# Mutating a nanobody against a Hyphomicrobiales transmembrane protein

Target, a transmembrane protein from Hyphomicrobiales (possibly a single domain of it): MQAQEVLDFWFVEHGPEDWYSGDPEFDARCAARLSDLYERAIRCELWSWRETPKGRLAEIILLDQLSRQFNRGSAKAFASDTMALALAQEIVARGLDAELSVHEKLFAYMPYQHSESLLVQEESLRLFRALGDDQYLPYALEHHDIIARFGRFPLRNAALDRTSTPEELAYVKEREGKAY

Starting binder, a 126-residue nanobody: EVQLVESGGGVVQPGGSLRLSCAASGFTLSNYVMYWYRQAAGIERELIASIFSSGETYYVDSVKGRFTISRDNSENTMYLQMNSLRAEDTGLYYCAKGGADPDGGVMAKLEEVAVWGQGTLVTVSS

Structure prediction before any mutation:
């Protein structure tokens, strides 16, 4: 029941027009509806949701997407990434992703794309090529390219208190000059 | 400051070849994933080819084996060599610089975060 509440909010009440990270009203709606469940997810209290593919997806969305929306600029944004990835790897390993729609797969696979492991990024490319909607492939390609080049995401360095190399600093400075 | 200028479009017969150029300024082209897209009349833009900062390439099935993406880092320019052109290849061809936020928790629309050129028209007709 509570897992379905996350899925209904994310996929039925909202959609691609809302998922864009620059909408503070969407962030506020996420907090109003889902912050209590998010707090339970980061404490790993939602294990009963893992009995179904969609329950696992609901947990992944809390750990991967809401962690970033609620903790921008903080190391907390990334603190649950390995938990989300392990859940996603179980979905894929058991073939449970066959039960998911294109948009559901998009979010089930997102923890792979957020990984700083090149091996995981190569699997991300395989999954996103097979997704069935090529408009999302550029995101996977760009994440893979960054990890292949640097071994990590330089844009996270400030939030994670990681010292950037000169090459990473140059990359970060070039990215900061863009208007969106 | 960041700018992309496509050139090399034109009218060509089926089976013919064209080479498109994308001159970049305001950034180092080889530091980013770069894309070629095309847009037929009345249809949304579609991705056709990509080149990674490493030089590795990706093609969609409809152009694989016929189109080759490449770059010249000394001239900060990307190319698309189009061979065996077909009528369905007619359209406006855009280059794009990637700009997805890899640390974001939500998908940004590629059209809103990418930098685009103005496009160059390719017409394949007899």
């Amino acid at each position: 029941m509570q897992a379905q509440e996350v899925l209904d909010f994310w996929f039925v009440e909202h959609g691609p027009e809302d998922w864009y990270s620059g909408d503070p009203e969407f962030d506020a709606r996420c907090a109003a509806r889902l912050s209590d469940l998010y707090e339970r997810a980061i404490r790993c209290e939602l294990w009963s949701w893992r009995e179904t593919p969609k329950g696992r997806l609901a947990e992944i969305i809390l750990l991967d997407q809401l962690s970033r929306q609620f903790n921008r600029g903080s190391a907390k944004a990334f603190a649950s990434d390995t938990m989300a990835l392990a859940l996603a790897q179980e979905i894929v390993a058991r073939g449970l992703d066959a039960e998911l729609s294109v948009h559901e797969k998009l979010f089930a696979y997102m923890p792979y794309q957020h990984s700083e492991s090149l091996l995981v990024q190569e699997e991300s490319l395989r999954l996103f090529r097979a997704l069935g909607d090529d408009q999302y492939l550029p995101y996977a390609l760009e994440h893979h390219d960054i990890i292949a080049r640097f071994g990590r995401f330089p844009l996270r360095n400030a939030a994670l208190d990681r010292t950037s190399t000169p090459e990473e600093l140059a990359y970060v400075k070039e990215r900061e000059g863009k208007a969106y | 400051e960041v700018q992309l200028v496509e050139s090399g479009g034109g009218v060509v017969q089926p089976g013919g070849s064209l080479r498109l150029s994308c001159a970049a300024s305001g950034f180092t082209l080889s530091n980013y994933v770069m894309y070629w897209y095309r847009q037929a009349a009345g249809i949304e833009r579609e991705l056709i080819a990509s080149i990674f900062s490493s030089g590795e390439t990706y093609y969609v099935d409809s152009v694989k084996g016929r189109f080759t993406i490449s770059r010249d880092n000394s001239e900060n320019t990307m190319y698309l060599q189009m061979n065996s052109l077909r009528a369905e290849d007619t359209g406006l061809y855009y280059c794009a610089k990637g700009g997805a936020d890899p640390d974001g928790g939500v998908m940004a629309k590629l059209e809103e975060v990418a930098v685009w050129g103005q496009g160059t028209l390719v017409t394949v007709s007899s």

The site was largely helical. Target residues Leu137, Pro138, Tyr139 and Leu141 offered hydrophobic surface beside the acidic Glu142 and Asp145, while Glu174 and Arg175 formed another charged patch. The nanobody met these regions with its binding loops, CDR1, CDR2 and CDR3, the last also reaching target Trp19, Tyr20 and Arg156. Numbering is sequential along each chain and follows no antibody scheme.

All structures and outcomes here are model predictions, untested by experiment.

## Trial 1: Ala100→Leu

Ala100→Leu, in CDR3, was predicted to improve binding greatly over the starting design. Alanine had rested against target Tyr139, whereas leucine also reached Pro138 and Glu142. The backbone hydrogen bond to Glu142 survived, although the one to Arg175 was lost. The larger hydrophobic side chain probably covered surface that a methyl group could not. This variant became the current lead.

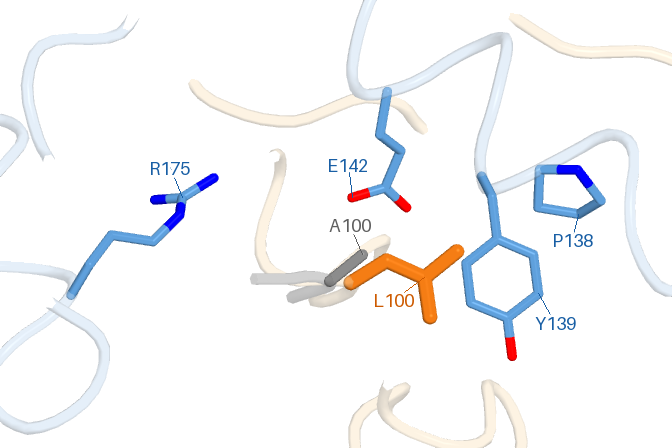
Ala100→Leu, with the old side chain in gray, the new one in orange, and target Pro138, Tyr139, Glu142 and Arg175 in blue. In every panel, a dashed line is a polar contact in that particular model; the text follows the consensus of the predictions, so the two can differ.

## Trial 2: Lys109→His

With Lys109→His in CDR3, the modelled interface deteriorated sharply. Both side chains lay against target Tyr20, and the histidine added a backbone hydrogen bond to Tyr139. Contacts were gained elsewhere too, so they do not account for the decline. Lys109 was retained.

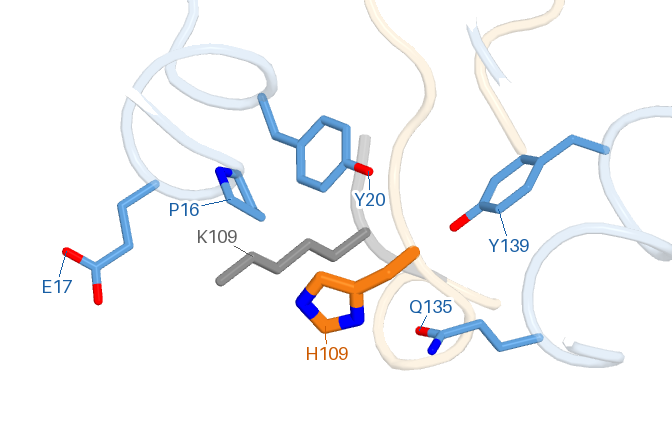
Lys109→His beside target Glu17, Tyr20, Gln135 and Tyr139.

## Trial 3: Ser53→Lys

The CDR2 mutation Ser53→Lys was expected to hurt binding badly. Serine had hydrogen-bonded to target Asp145 through both its backbone and its hydroxyl, but the lysine variant could not be placed reliably. Although a positive charge might seem to suit an aspartate, lysine was probably too long to reproduce that close geometry. The current lead kept its serine.

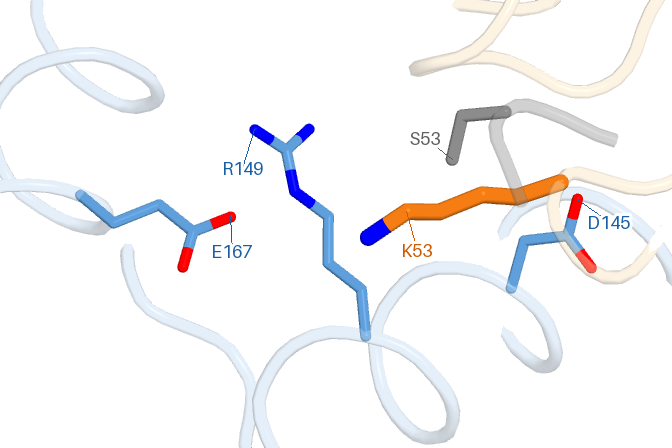
Ser53→Lys with target Asp145, Arg149 and Glu167.

## Trial 4: Phe52→Leu

Phe52→Leu, also in CDR2, outperformed the current lead in silico. The phenylalanine ring had touched target Leu141 and His144, while leucine settled against Asp145. Elsewhere, binder Leu47 gained contact with target Pro138 as binder Leu100 lost it. A smaller hydrophobic residue may have let the loop sit more comfortably along the helix. The mutation was carried forward.

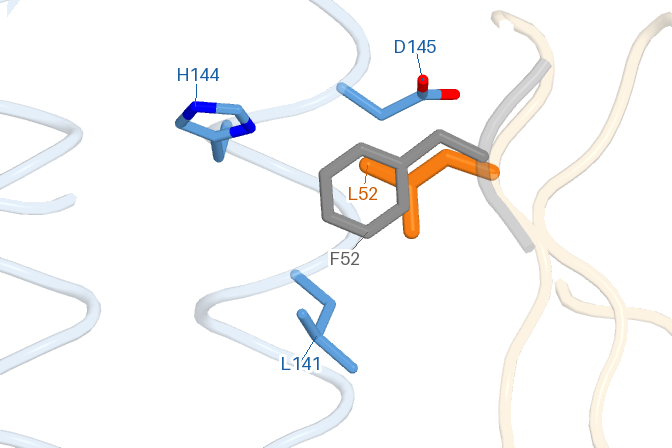
Phe52→Leu near target Leu141, His144 and Asp145.

## Trial 5: Tyr35→Ile

Tyr35→Ile, in CDR1, was predicted to be very harmful. Tyrosine had covered target Pro138 and Glu142 and hydrogen-bonded to the latter. Isoleucine made no lasting contact, the nanobody shifted, and binder Tyr32 lost its hold on target Glu174. The position appeared to need the ring's reach, its hydroxyl, or both, and Tyr35 stayed.

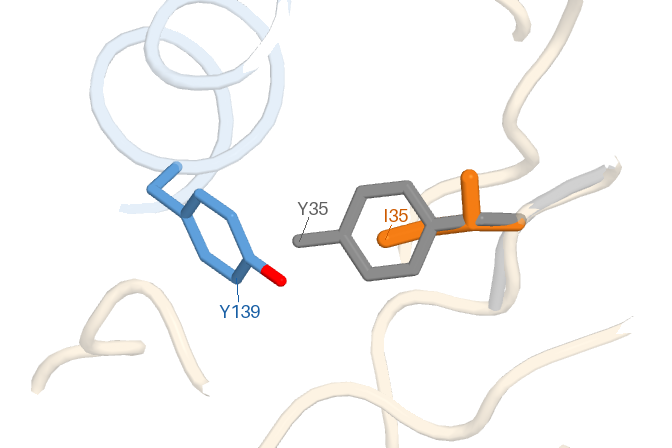
Tyr35→Ile near target Tyr139, with the previous binder superimposed on the new pose.

## Trial 6: Asn31→Tyr and Val106→Met

Together, Asn31→Tyr in CDR1 and Val106→Met in CDR3 were predicted to be harmless but of no clear benefit. Tyr31 preserved the backbone hydrogen bond to target Arg149 and added packing against it. At position 106, valine's contacts with target Leu106 and Met110 gave way to one with Gly22. Each mutation may have been neutral, or their effects may have cancelled. Neither was adopted.

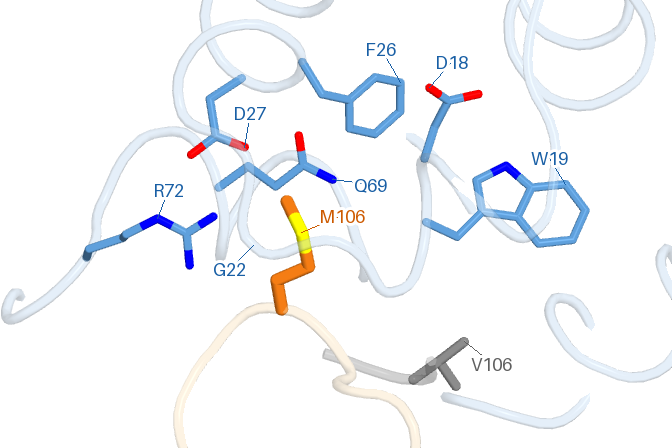
Val106→Met near target Trp19, Gly22, Phe26 and Arg72, with the previous binder overlaid on the new pose.

## Trial 7: Tyr32→Arg

The CDR1 variant Tyr32→Arg underperformed by a wide margin in silico. Tyrosine had hydrogen-bonded to target Glu174 and lain against both Glu174 and Arg175. With arginine, no dependable binding arrangement emerged. Losing the ring and bringing a positive charge toward Arg175 plausibly outweighed any attraction to Glu174. The mutation was dropped.

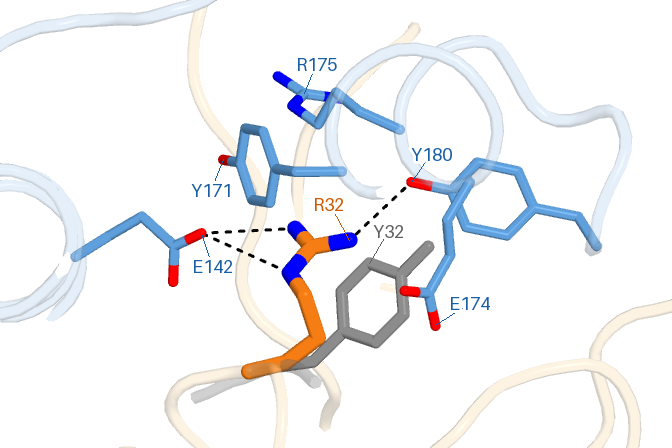
Tyr32→Arg with target Glu142, Tyr171, Glu174 and Arg175.

## Trial 8: Asp101→Gly

Asp101→Gly, in CDR3, was predicted to impair binding severely. Neither residue held a consistent target contact in this comparison, yet the pose moved, and binder Tyr35 and Gly99 lost interactions with target Glu142. The effect may have been indirect, since glycine allows backbone conformations that can alter a whole loop. Asp101 remained.

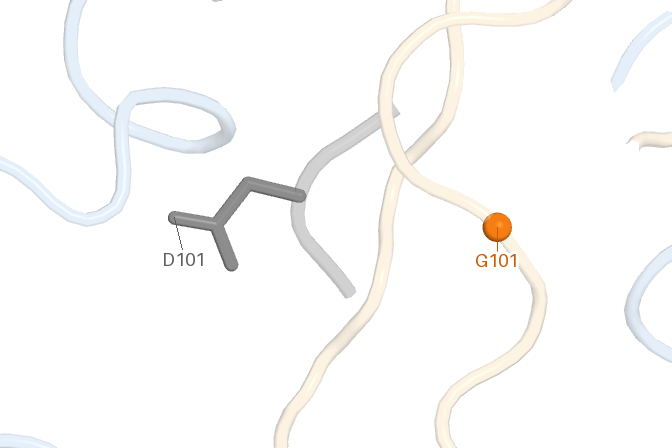
Asp101→Gly, with the previous binder overlaid on the new pose and no target residue near enough to draw.

## Trial 9: Leu100→Arg

Leu100→Arg in CDR3 was expected to hurt binding. Leucine's packing against target Tyr139 and Glu142 disappeared, along with its backbone hydrogen bond to Glu142. Arginine lay against target Lys178 instead, putting like charges close together. Lost packing and repulsion probably both contributed, and leucine was kept.

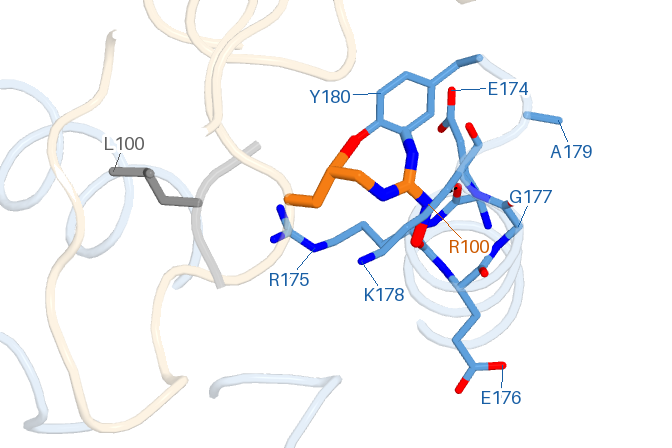
Leu100→Arg beside target Glu174, Arg175, Lys178 and Tyr180.

## Trial 10: Tyr58→Phe and Leu110→Phe

With Tyr58→Phe in CDR2 and Leu110→Phe in CDR3, the modelled interface improved. Phe58 touched target Arg129, Leu137 and Leu141 just as tyrosine had, suggesting that the hydroxyl was dispensable. Phe110 kept leucine's contact with target Pro138 and added both packing and a backbone hydrogen bond with Tyr139. Binder Asp101 also gained a salt bridge to target Arg175.

Both rings seemed well matched to this mostly hydrophobic stretch, but neither mutation was tried alone, so the credit could not be divided. Both entered the current lead.

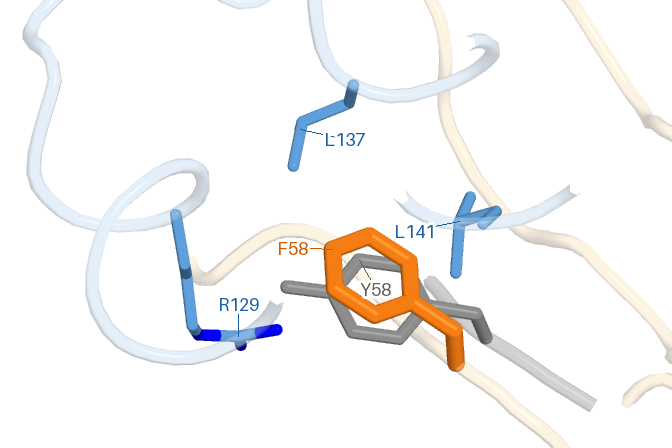
Tyr58→Phe with target Arg129, Leu137 and Leu141.

## Trial 11: Pro102→Val and Met107→Tyr

The CDR3 pair Pro102→Val and Met107→Tyr was predicted to be strongly harmful. Proline had nestled among target Glu142, His143, Ile146 and Phe153, whereas valine found no stable partner. Methionine had touched target Tyr20 and Met110, while tyrosine met Arg68 and Arg72 and hydrogen-bonded to the Gly73 backbone.

The nanobody took a different pose altogether. Loss of proline's rigidity, the bulk of tyrosine, or both could have been responsible. The pair was discarded.

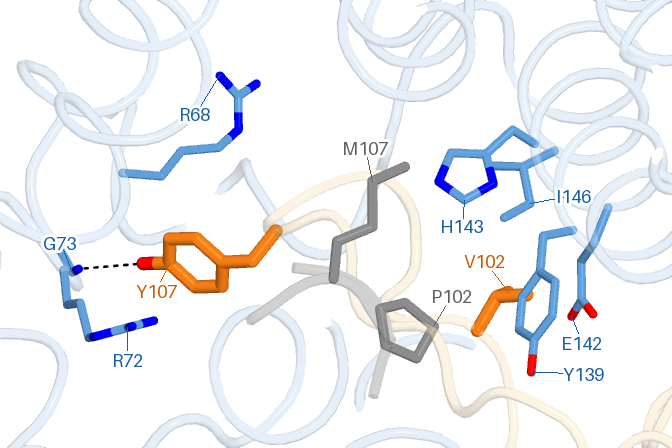
Pro102→Val and Met107→Tyr near target Arg68, Arg72, Gly73, His143 and Ile146, with the previous binder superimposed on the new pose.

## Trial 12: Gly105→Val

Gly105→Val, in CDR3, heavily underperformed the current lead in silico. Glycine had only grazed target Tyr180, yet the valine variant yielded no trustworthy pose. The loop may need a tight turn or close clearance here, and a branched side chain would suit neither. Glycine was left in place.

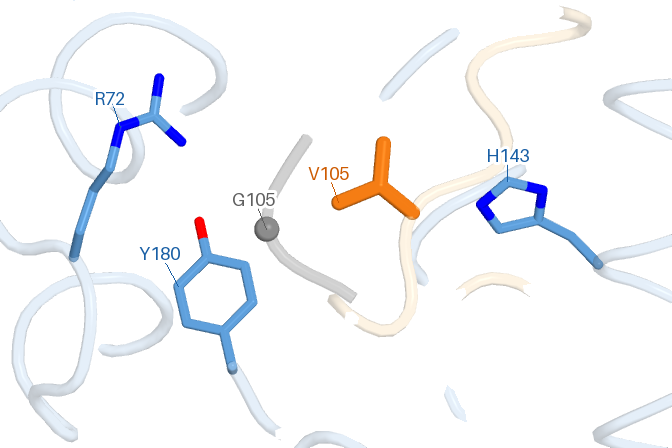
Gly105→Val near target Arg72, His143 and Tyr180, with the variant overlaid on the earlier design's pose.

## Trial 13: Ser50→Asp

After Ser50→Asp in CDR2, the modelled interface deteriorated greatly. Serine had just brushed target Leu141, and aspartate pressed against it. Some contacts formed elsewhere, but binder Tyr35 lost its packing against target Glu142, as did binder Phe58 against Leu137. A carboxylate is costly to strip of water, so it probably fitted poorly beside a leucine on an already acidic helix. Ser50 was retained.

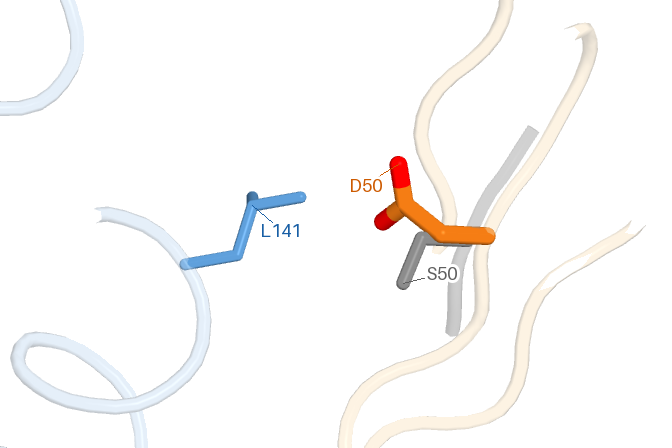
Ser50→Asp next to target Leu141.

## Trial 14: Ala108→Pro

Ala108→Pro, in CDR3, was predicted to impair binding. Proline maintained the backbone hydrogen bond to target Tyr139 and added contact with Tyr20, so the local contacts did not explain the result. Farther away, some hydrogen bonds formed, but binder Leu100 and Asp101 lost their polar links to target Arg175, and binder Asn31 its bond to Arg149. The constrained backbone may have reshaped the loop. The mutation was not kept.

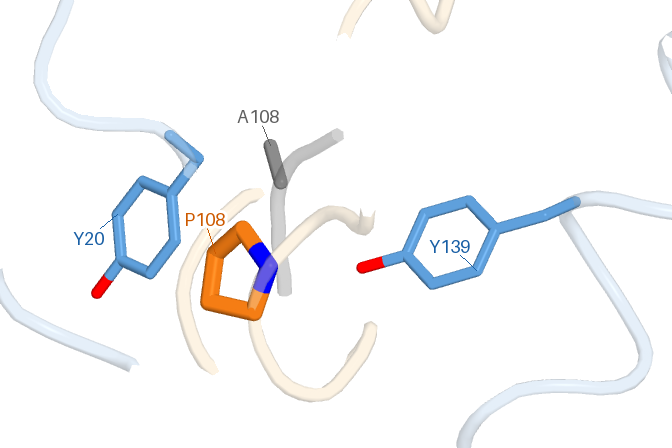
Ala108→Pro beside target Tyr20 and Tyr139, with the previous binder superimposed on the new pose.

## Trial 15: Leu100→Asn

The CDR3 variant Leu100→Asn underperformed in silico. In the current lead, leucine lay against target Pro138, Tyr139 and Glu142, with backbone hydrogen bonds to Glu142 and Arg175. Asparagine merely rested against Arg175. Because the two residues are similar in size, the result suggested that hydrophobic character mattered here as well as reach. Leu100 stayed.

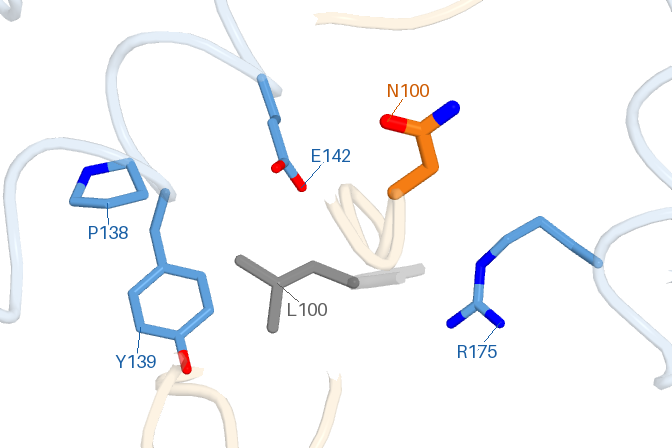
Leu100→Asn with target Pro138, Tyr139, Glu142 and Arg175.

## Trial 16: Asp101→Trp

Asp101→Trp, in CDR3, was expected to hurt binding. By this stage the aspartate formed salt bridges with target Arg175 and Lys178. Tryptophan only skimmed Leu155 and Tyr180, and neighboring binder Leu100 lost its backbone hydrogen bonds to the target. Aromatic bulk was apparently a poor exchange for complementary charge, and the current lead was unchanged.

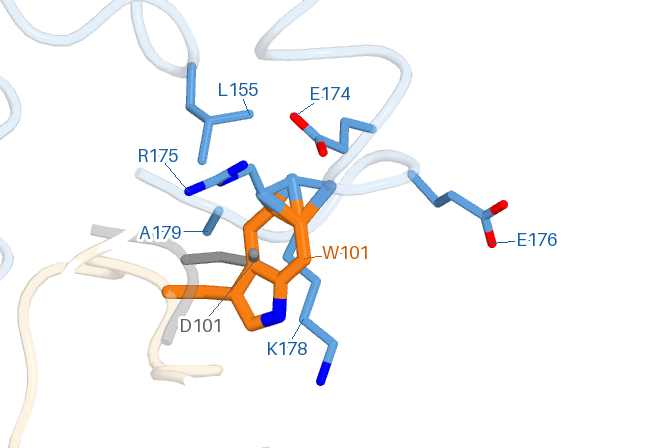
Asp101→Trp near target Leu155, Glu174, Arg175 and Lys178.

## The final design

The best design came from trial 10 and carried Phe52→Leu, Tyr58→Phe, Ala100→Leu and Leu110→Phe. It far outperformed the starting nanobody in silico, and its interface was predicted with confidence.

Final sequence: EVQLVESGGGVVQPGGSLRLSCAASGFTLSNYVMYWYRQAAGIERELIASILSSGETFYVDSVKGRFTISRDNSENTMYLQMNSLRAEDTGLYYCAKGGLDPDGGVMAKFEEVAVWGQGTLVTVSS

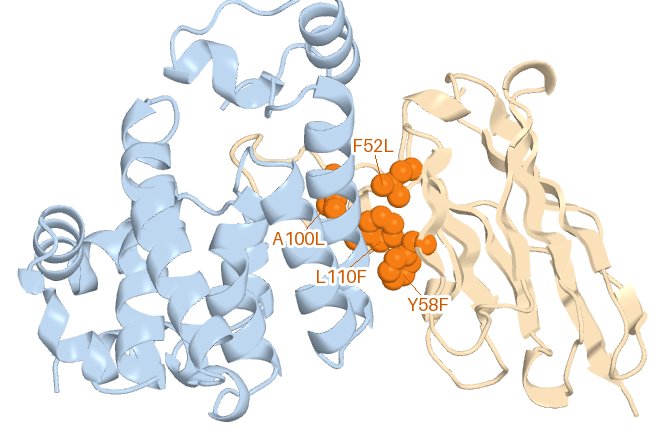
The whole final complex, with the target in pale blue, the binder in pale orange and the side chains that differ from the start as orange spheres.

## What this target wants from a binder

The predictions favored hydrophobic coverage of the target helix from Leu137 to Asp145. The clearest case was binder position 100, where leucine surpassed alanine, asparagine and arginine. Leucine was also preferred to phenylalanine at 52, so larger was not always better. Phenylalanines at 58 and 110 were favored as a pair.

Around that packing, the models favored well-placed polar partners: binder Tyr32 for target Glu174, Tyr35 for Glu142, the small Ser53 for Asp145, and the acidic Asp101 for Arg175 and Lys178. They also favored leaving much of CDR3 intact, including Gly105, Ala108, Lys109 and the combination of Pro102 and Met107.

The changes to avoid, by these predictions, were positive charges at binder positions 32, 53 and 100, a negative charge at 50, and substitutions likely to alter the CDR3 backbone. Residues that hardly touched the target were not necessarily free to vary, and extra contacts alone did not ensure better predicted binding.